Side-chain swaps in a nanobody against a PerC family regulator

The target is a PerC family transcriptional regulator from Pectobacterium: MILDDIELAKELEEKQLWRRAARQWLTVMDRTKGTTERGLVATRRSICLSRARIVTQQYSGVRVMTAAGGILND

The starting nanobody, numbered sequentially along its chain: QVQLQESGGGLVQPGGSLRLSCAASGSDLGPYLLGWYRQAPGKQRELVAAIDLNDDTRYADSVKGRFTISRDNAKNTVYLQMNSLKPEDTAVYYCTARAILSNDRYWGQGTQVTVSS

Folding the sequences together gives this model.
Amino acid sequence: MILDDIELAKELEEKQLWRRAARQWLTVMDRTKGTTERGLVATRRSICLSRARIVTQQYSGVRVMTAAGGILND
Amino acid sequence: QVQLQESGGGLVQPGGSLRLSCAASGSDLGPYLLGWYRQAPGKQRELVAAIDLNDDTRYADSVKGRFTISRDNAKNTVYLQMNSLKPEDTAVYYCTARAILSNDRYWGQGTQVTVSS
């Protein structure tokens, strides 16, 4: 039952394990049959991937500006 | 915001049947994990039945073969068909919906089911 897979993905998000949460949401999406429902899962996975990127940039000391100015550092 | 309203509860003799309905408003139920819980006096609320996004179902062992969860997305309603009712099925039955895009969970007010001679 896909419920258990969803609950694990949400638990990983609560622990801020964003890359693992994104991987778990991919597993959920692969097991989801409806097109609309798959799109919702994909959206939630995309948010996790975005948060994982922000955490990585903060750890490396790199600031990311995503507005019209783009990325200002290396 | 989802609002849930249960109906169909009542008094029934052992061996009888009831069909519980849970009508939703405020959002379509299609993208929700749906379920029925029950709570008997002096006991903790327990899962009775659940239906996921793929219409796969899960049942408590005590109700397998007797209860059937289903949903009708066109009517925005989830059902619990309860057959071969026993006195131990006596409880308040609650409908619940859990969102995928958030951690929100919604509950109805509950409907009383009483199984007695």

All structures and binding effects here are computed, not measured.

1. The first variant is Asp52→Ser/Ala99→Pro. In CDR2, Asp52 rests against target Met1 and Ile2 and hydrogen-bonds to the Ile2 backbone; in CDR3, the Ala99 backbone bonds to target Lys10. Predicted binding is down, so the starting design remains the current lead. No reliable pose emerges. Proline may strain CDR3, or serine may be too short.

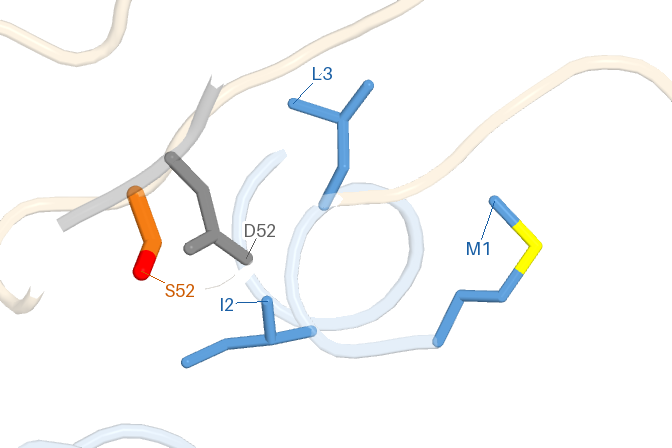
Asp52→Ser beside target Met1, Ile2 and Leu3, with the old side chain gray, the new one orange and target residues blue. Throughout, dashed lines are the polar contacts of just the one model drawn; the text counts only contacts that most of the models share.

2. Next is Gly30→Leu/Arg58→Gln. Gly30 in CDR1 grazes target Glu37, while Arg58 in CDR2 touches target Met1 and forms a salt bridge with Asp4. The prediction is a tie, and the lead stays. Leu30 reaches target Leu40 and binder Leu101 meets target Arg44, but Gln58 only brushes Met1. New packing may offset the lost salt bridge.

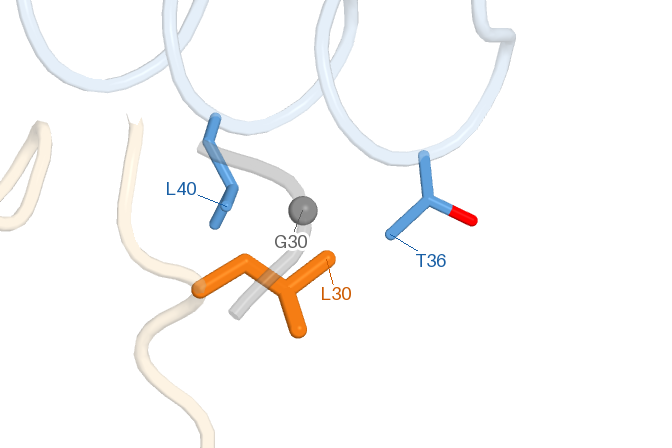
Gly30→Leu near target Thr36 and Leu40, with the old binder overlaid on the new pose.

3. In Asp28→Ile/Pro31→Ala/Ser102→Tyr, Asp28 of CDR1 has no steady partner, Pro31 lies against target Leu40, and the Ser102 backbone in CDR3 bonds to target Lys10 and Arg44. Modeling suggests a large gain in affinity, and this variant becomes the current lead. Ile28 and Ala31 make no lasting contact, and Tyr102 keeps only the Lys10 bond. However, the unchanged binder Tyr32 now settles against target Leu3 and Ile6 and hydrogen-bonds to Glu7. The swaps may let CDR1 seat this ring better, though none can be credited alone.

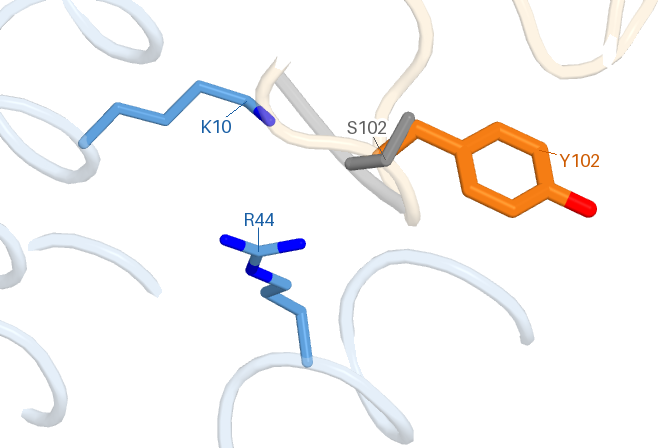
Ser102→Tyr with target Lys10 and Arg44.

4. Gly30→Phe/Ile100→Pro alters a glycine that skims target Leu40 and a CDR3 isoleucine that nestles against target Trp25, Leu40 and Val41, with backbone bonds to Lys10 and Arg44. The predicted interaction suffers badly, and the model cannot place the binder with confidence. Proline may distort the bonding backbone, and phenylalanine may crowd CDR1.

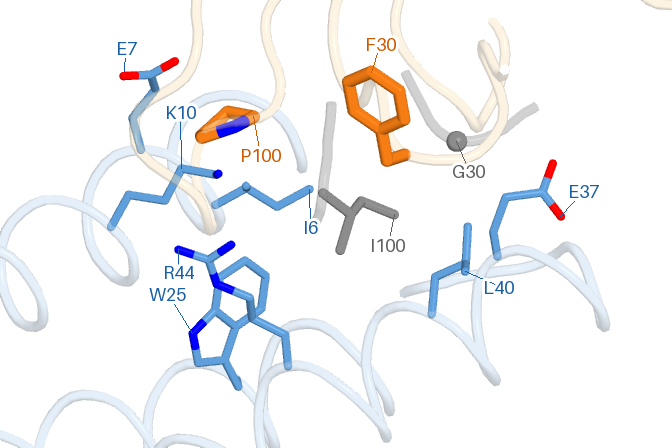
Ile100→Pro/Gly30→Phe overlaid on the earlier design's pose, with target Ile6, Glu7, Lys10, Trp25, Glu37, Leu40 and Arg44.

5. In Tyr32→Leu/Asp56→Trp, the tyrosine covers target Leu3, Ile6, Glu7 and Lys10 and bonds to Glu7, while Asp56 in CDR2 touches target Met1. The variant is expected to bind far less tightly. Its pose is uncertain. Leucine offers neither a broad ring nor a hydroxyl, a plausible cost, although the bulky tryptophan may contribute.

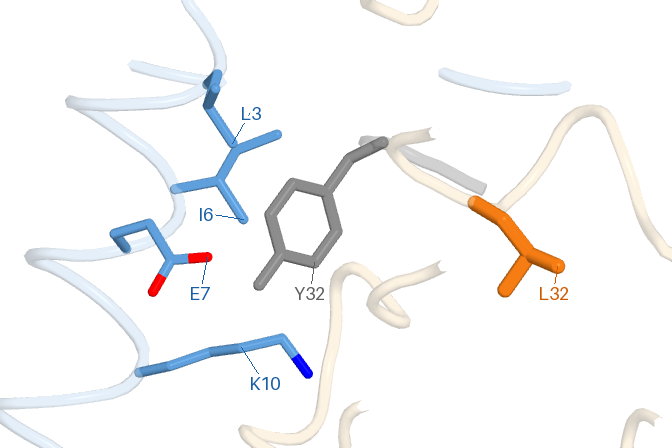
Tyr32→Leu overlaid on the earlier design's pose, with target Leu3, Ile6, Glu7 and Lys10.

6. Next comes Asn54→Asp/Asp56→Leu/Tyr102→Asp. Asn54 in CDR2 hydrogen-bonds to the backbone of target Arg31 and Lys33, Asp56 touches target Met1, and the Tyr102 backbone bonds to target Lys10. Computed binding is down. Leu56 and Asp102 preserve those contacts, but Asp54 merely grazes target Ile2 and Arg31, and binder Ile100 loses its Lys10 bond. Unlike asparagine, a charged aspartate cannot donate hydrogen bonds to backbone carbonyls, which may explain part of the loss.

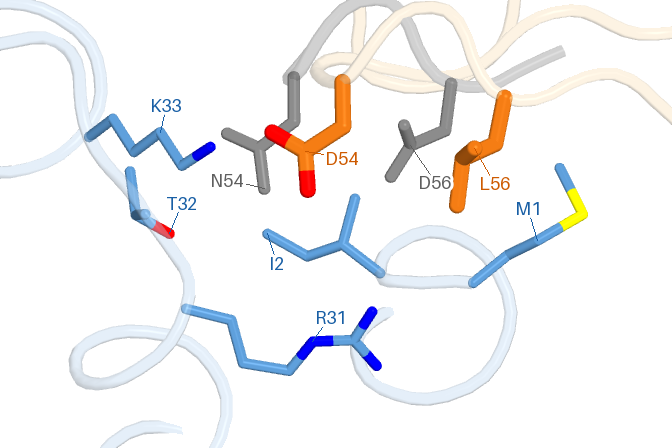
Asn54→Asp/Asp56→Leu with target Met1, Ile2, Arg31, Thr32 and Lys33.

7. In Leu29→Lys/Gly30→Val/Arg58→Ala, the two CDR1 residues lightly touch target Leu40, Leu29 also skims Glu37, and Arg58 pairs with target Asp4. The prediction gives the current lead a large advantage. Val30 gains packing against Glu37 and Leu40, but Lys29 finds no partner, the salt bridge disappears, and binder Ile100 and Leu101 each lose a backbone bond. Since losing that bridge was tolerated in variant 2, the CDR1 swaps may matter more.

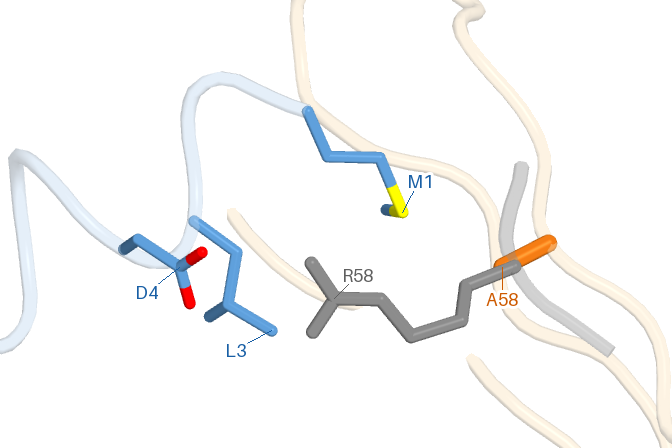
Arg58→Ala with target Met1, Leu3 and Asp4.

8. Arg98→His/Arg105→His changes two CDR3 arginines. Arg98 forms a salt bridge with target Glu7 but sits near the like-charged Lys10; Arg105 has no steady contact. The binder is modeled to gain affinity, and this variant becomes the current lead. Neither histidine holds a contact. Binder Leu29 now rests on target Thr36 and Glu37, and Tyr32 trades packing on Glu7 and Lys10 for a hydrogen bond to Lys10, while Asp52 loses its Ile2 bond. Relieving repulsion near Lys10 may be worth more than the salt bridge.

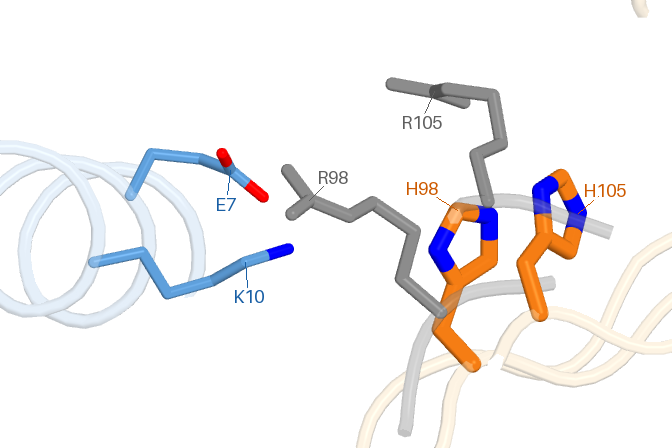
Arg98→His/Arg105→His with target Glu7 and Lys10.

9. Asn54→Val/Leu101→Pro replaces the asparagine bonded to the backbone of target Arg31 and Lys33, and a CDR3 leucine lying across target Leu40, Thr43 and Arg44. The modeled interaction suffers severely, with no dependable pose. Valine's side chain cannot hydrogen-bond, and proline shortens and stiffens a hydrophobic contact, so either could be responsible.

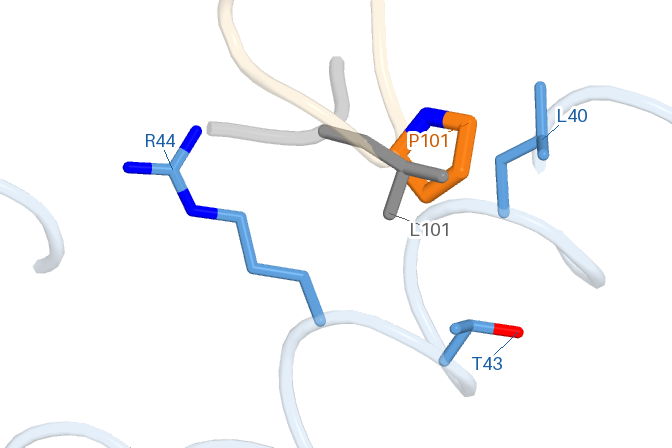
Leu101→Pro overlaid on the earlier design's pose, with target Leu40, Thr43 and Arg44.

10. In Asp52→Ile/Asn103→Lys, Asp52 now leans on target Leu3, and Asn103 in CDR3 hydrogen-bonds to target Arg44. The variant is predicted to bind less tightly. Ile52 keeps Leu3, but Lys103 only brushes target Glu14 and Arg44, and binder Leu33, Leu53 and Tyr102 each lose packing. A positive charge is probably a poor substitute for a hydrogen-bond acceptor beside arginine.

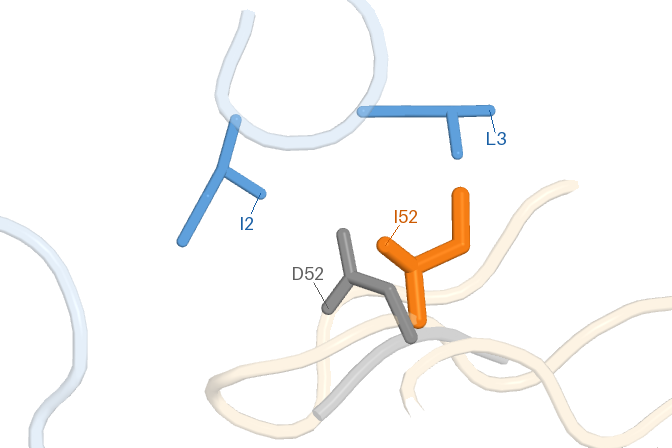
Asp52→Ile with target Ile2 and Leu3.

11. Next is Leu53→Met/Tyr102→Gly. Leu53 in CDR2 contacts target Thr32, while Tyr102 now lies against target Ile47 and bonds through its backbone to Arg44. Predicted binding is sharply down. Met53 additionally reaches target Ile2 and Glu37, and binder Arg58 regains its salt bridge. Gly102 keeps the backbone bond but leaves Ile47 uncovered. The lost ring and a floppier loop may outweigh the added contacts.

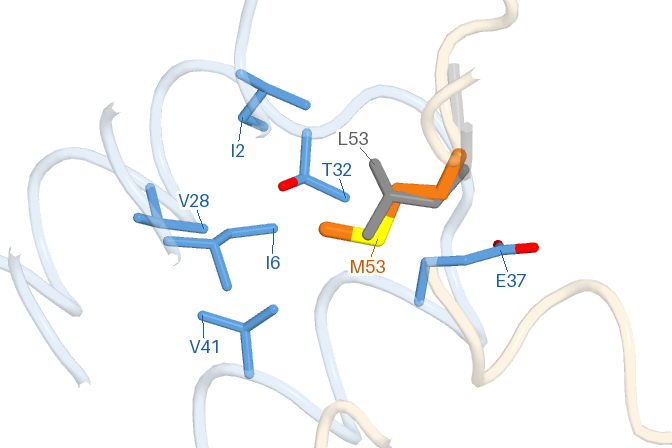
Leu53→Met with target Ile2, Ile6, Val28, Thr32, Glu37 and Val41.

12. Leu33→Arg/Leu101→Asn/Tyr102→Lys changes a CDR1 leucine touching target Leu3, and the CDR3 pair covering target Leu40, Thr43, Arg44 and Ile47. The computed advantage goes to the current lead by a wide margin. Arg33 still meets Leu3, and Asn101 bonds to the Leu40 backbone, but packing on Thr43, Arg44 and Ile47 is gone. Polar side chains seem ill suited to this largely nonpolar helix face.

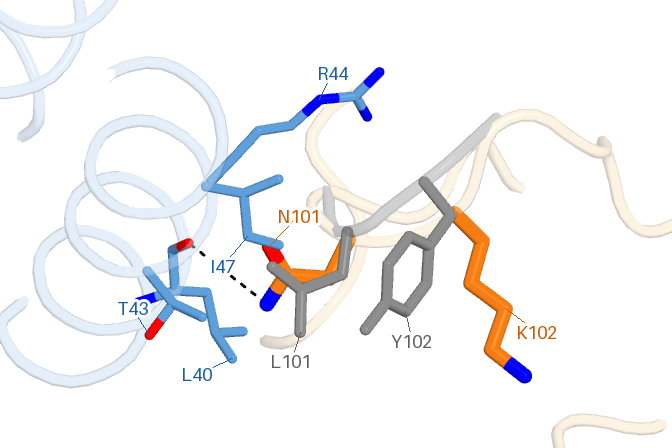
Leu101→Asn/Tyr102→Lys with target Leu40, Thr43, Arg44 and Ile47.

13. In Leu29→Ser/Leu33→Pro/Ile100→Leu, Leu29 contacts target Thr36 and Glu37, Leu33 contacts Leu3, and Ile100 fits against Glu37, Leu40 and Val41. Modeling suggests a large loss of affinity and yields no trustworthy pose. Serine removes nonpolar surface, proline may disturb the strand leaving CDR1, and leucine branches differently from isoleucine; their effects cannot be separated.

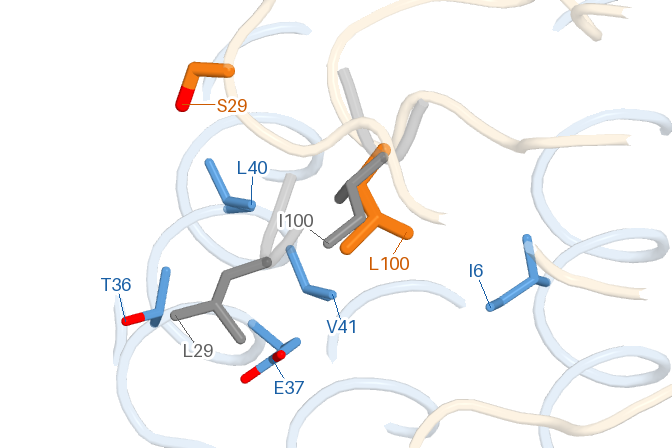
Ile100→Leu/Leu29→Ser with target Ile6, Thr36, Glu37, Leu40 and Val41.

14. Asp52→Tyr/Leu53→Met/Tyr102→Glu alters the residues touching target Leu3, Thr32 and Ile47, respectively. The predicted interaction suffers greatly. Tyr52 spreads over target Met1, Ile2 and Leu3, and Met53 adds Ile2 and Glu37, but binder Asn54 loses its hold on target Arg31 and Lys33. Glu102 only grazes Arg44 despite their opposite charges. Extra bulk in CDR2 may displace Asn54, compounding the loss of the ring at 102.

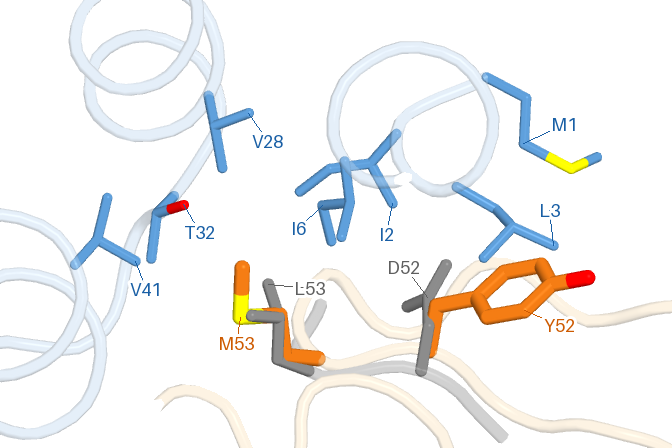
Leu53→Met/Asp52→Tyr with target Met1, Ile2, Leu3, Ile6, Val28, Thr32 and Val41.

15. Leu53→Ile/Tyr102→Gly again changes the partners of target Thr32 and Ile47. The variant is expected to bind less tightly. Ile53 adds target Ile2 and Glu37, while Gly102 gives up Ile47. The drop is smaller than in variant 11, which differs only at 53, so isoleucine appears to suit that position better than methionine. Their matching contacts do not explain why.

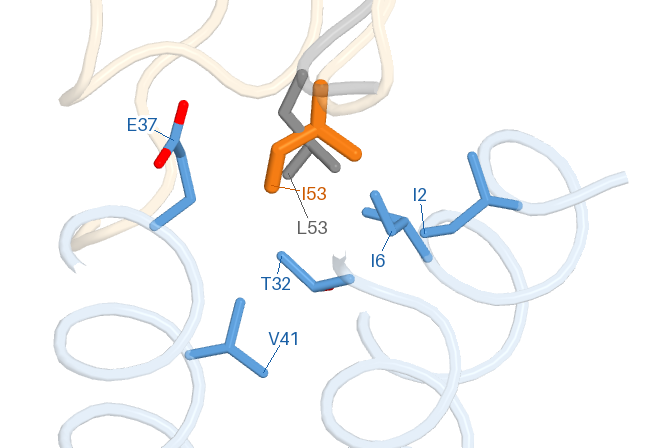
Leu53→Ile with target Ile2, Ile6, Thr32, Glu37 and Val41.

16. In Tyr32→Leu/Ile100→Val/Leu101→Asn, Tyr32 rests on target Leu3 and Ile6 and bonds to Glu7 and Lys10, while the CDR3 pair covers the helix around target Leu40. Computed binding is far down. The pose shifts: Leu32 moves to target Trp25, Leu40, Val41 and Arg44, Val100 meets Leu40 and Thr43, Asn101 scarcely reaches Arg44, and binder Leu29 disengages. The original side chains probably hold the loops in register together.

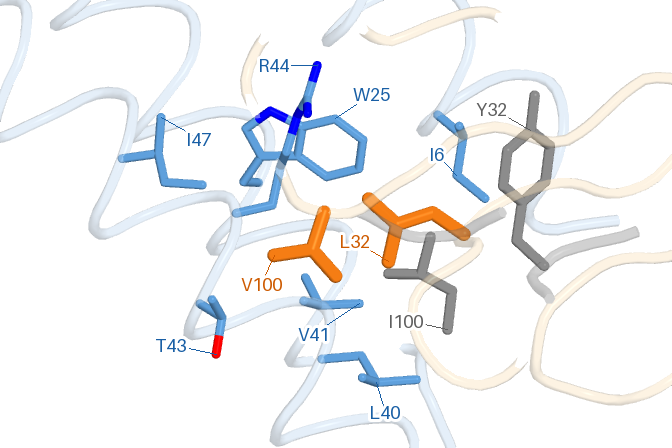
Tyr32→Leu/Ile100→Val with target Ile6, Trp25, Leu40, Val41, Thr43, Arg44 and Ile47.

17. Leu53→Ile/Tyr102→Gly/Asn103→Asp repeats variant 15 and also changes the asparagine bonded to target Arg44. The prediction strongly favors the current lead. Asp103 forms a salt bridge with Arg44 but approaches the like-charged target Glu13, and binder Tyr32 loses its Glu7 bond. The drop exceeds that of variant 15, which points to Asp103: repulsion may outweigh its new ion pair.

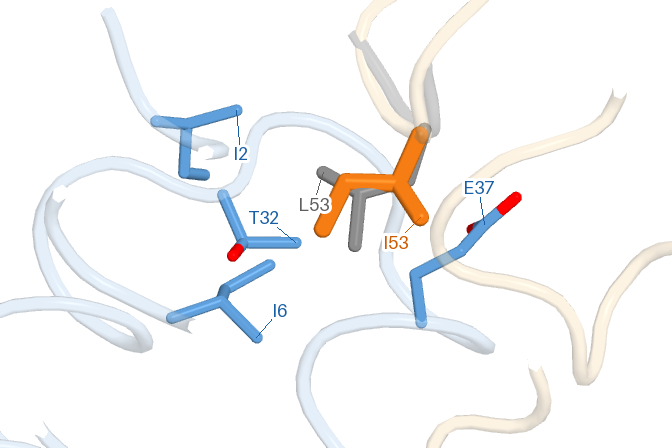
Leu53→Ile with target Ile2, Ile6, Thr32 and Glu37.

18. Leu53→Asn/Ile100→Leu/Leu101→Thr replaces the leucine on target Thr32 and the pair spanning target Glu37, Leu40, Val41, Thr43 and Arg44. The binder is modeled to lose much of its affinity, and its placement is unreliable. Making two nonpolar contacts polar while reshaping a third probably spoils the fit.

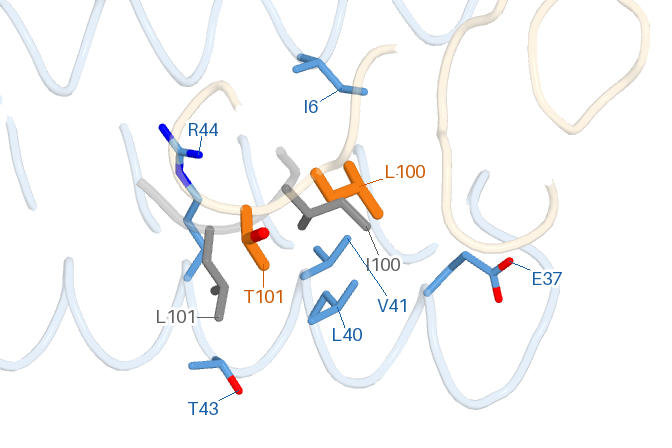
Ile100→Leu/Leu101→Thr with target Ile6, Glu37, Leu40, Val41, Thr43 and Arg44.

19. Ile28→Asp/Tyr102→Ser/His105→Arg restores three starting residues. Of those replaced, only Tyr102 steadily engages the target, at Arg44 and Ile47. The predicted interaction suffers heavily, and no convincing pose is found. Losing the ring is a likely cause, though the restored charges could act indirectly.

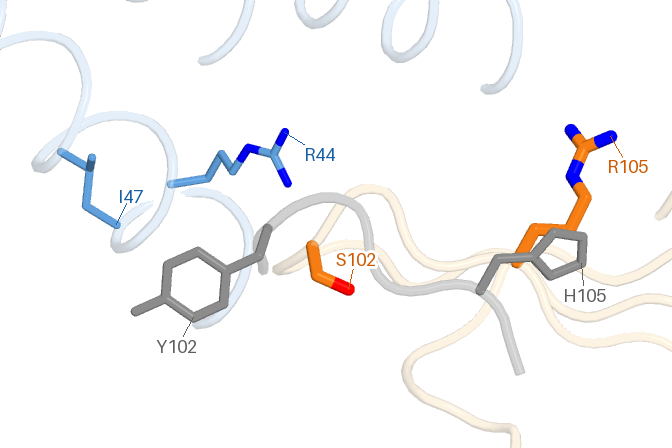
Tyr102→Ser/His105→Arg with target Arg44 and Ile47.

The best design is variant 8, carrying Asp28→Ile/Pro31→Ala/Arg98→His/Ser102→Tyr/Arg105→His. It has a confidently modeled interface and is predicted to bind far better than the start.

Final sequence: QVQLQESGGGLVQPGGSLRLSCAASGSILGAYLLGWYRQAPGKQRELVAAIDLNDDTRYADSVKGRFTISRDNAKNTVYLQMNSLKPEDTAVYYCTAHAILYNDHYWGQGTQVTVSS

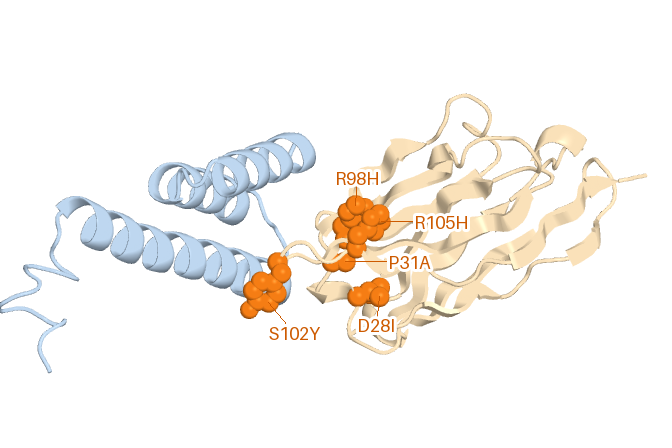
The final complex, with the target pale blue, the binder pale orange and side chains that differ from the start as orange spheres.

For this target, the predictions favor large hydrophobic side chains in CDR3: binder Ile100, Leu101 and Tyr102 cover the target helix from Glu37 to Ile47, with the backbones of Ile100 and Tyr102 bonding to Arg44. In CDR1, they favor an aromatic ring with a hydroxyl at 32, covering target Leu3 and Ile6 while bonding to Glu7 and Lys10. Binder Leu29, Leu33, Asp52 and Leu53 supply the surrounding packing.

At the polar contacts, neutral residues are favored: binder Asn54 for the target backbone at Arg31 and Lys33, Asn103 for target Arg44, and histidine over arginine at 98, near target Lys10. Most of these preferences are inferred from combined swaps. The predictions argue against new prolines in the contacting loops, smaller or polar replacements at 100 to 102, either charge at 103, and extra contacts or salt bridges gained at the expense of the existing fit.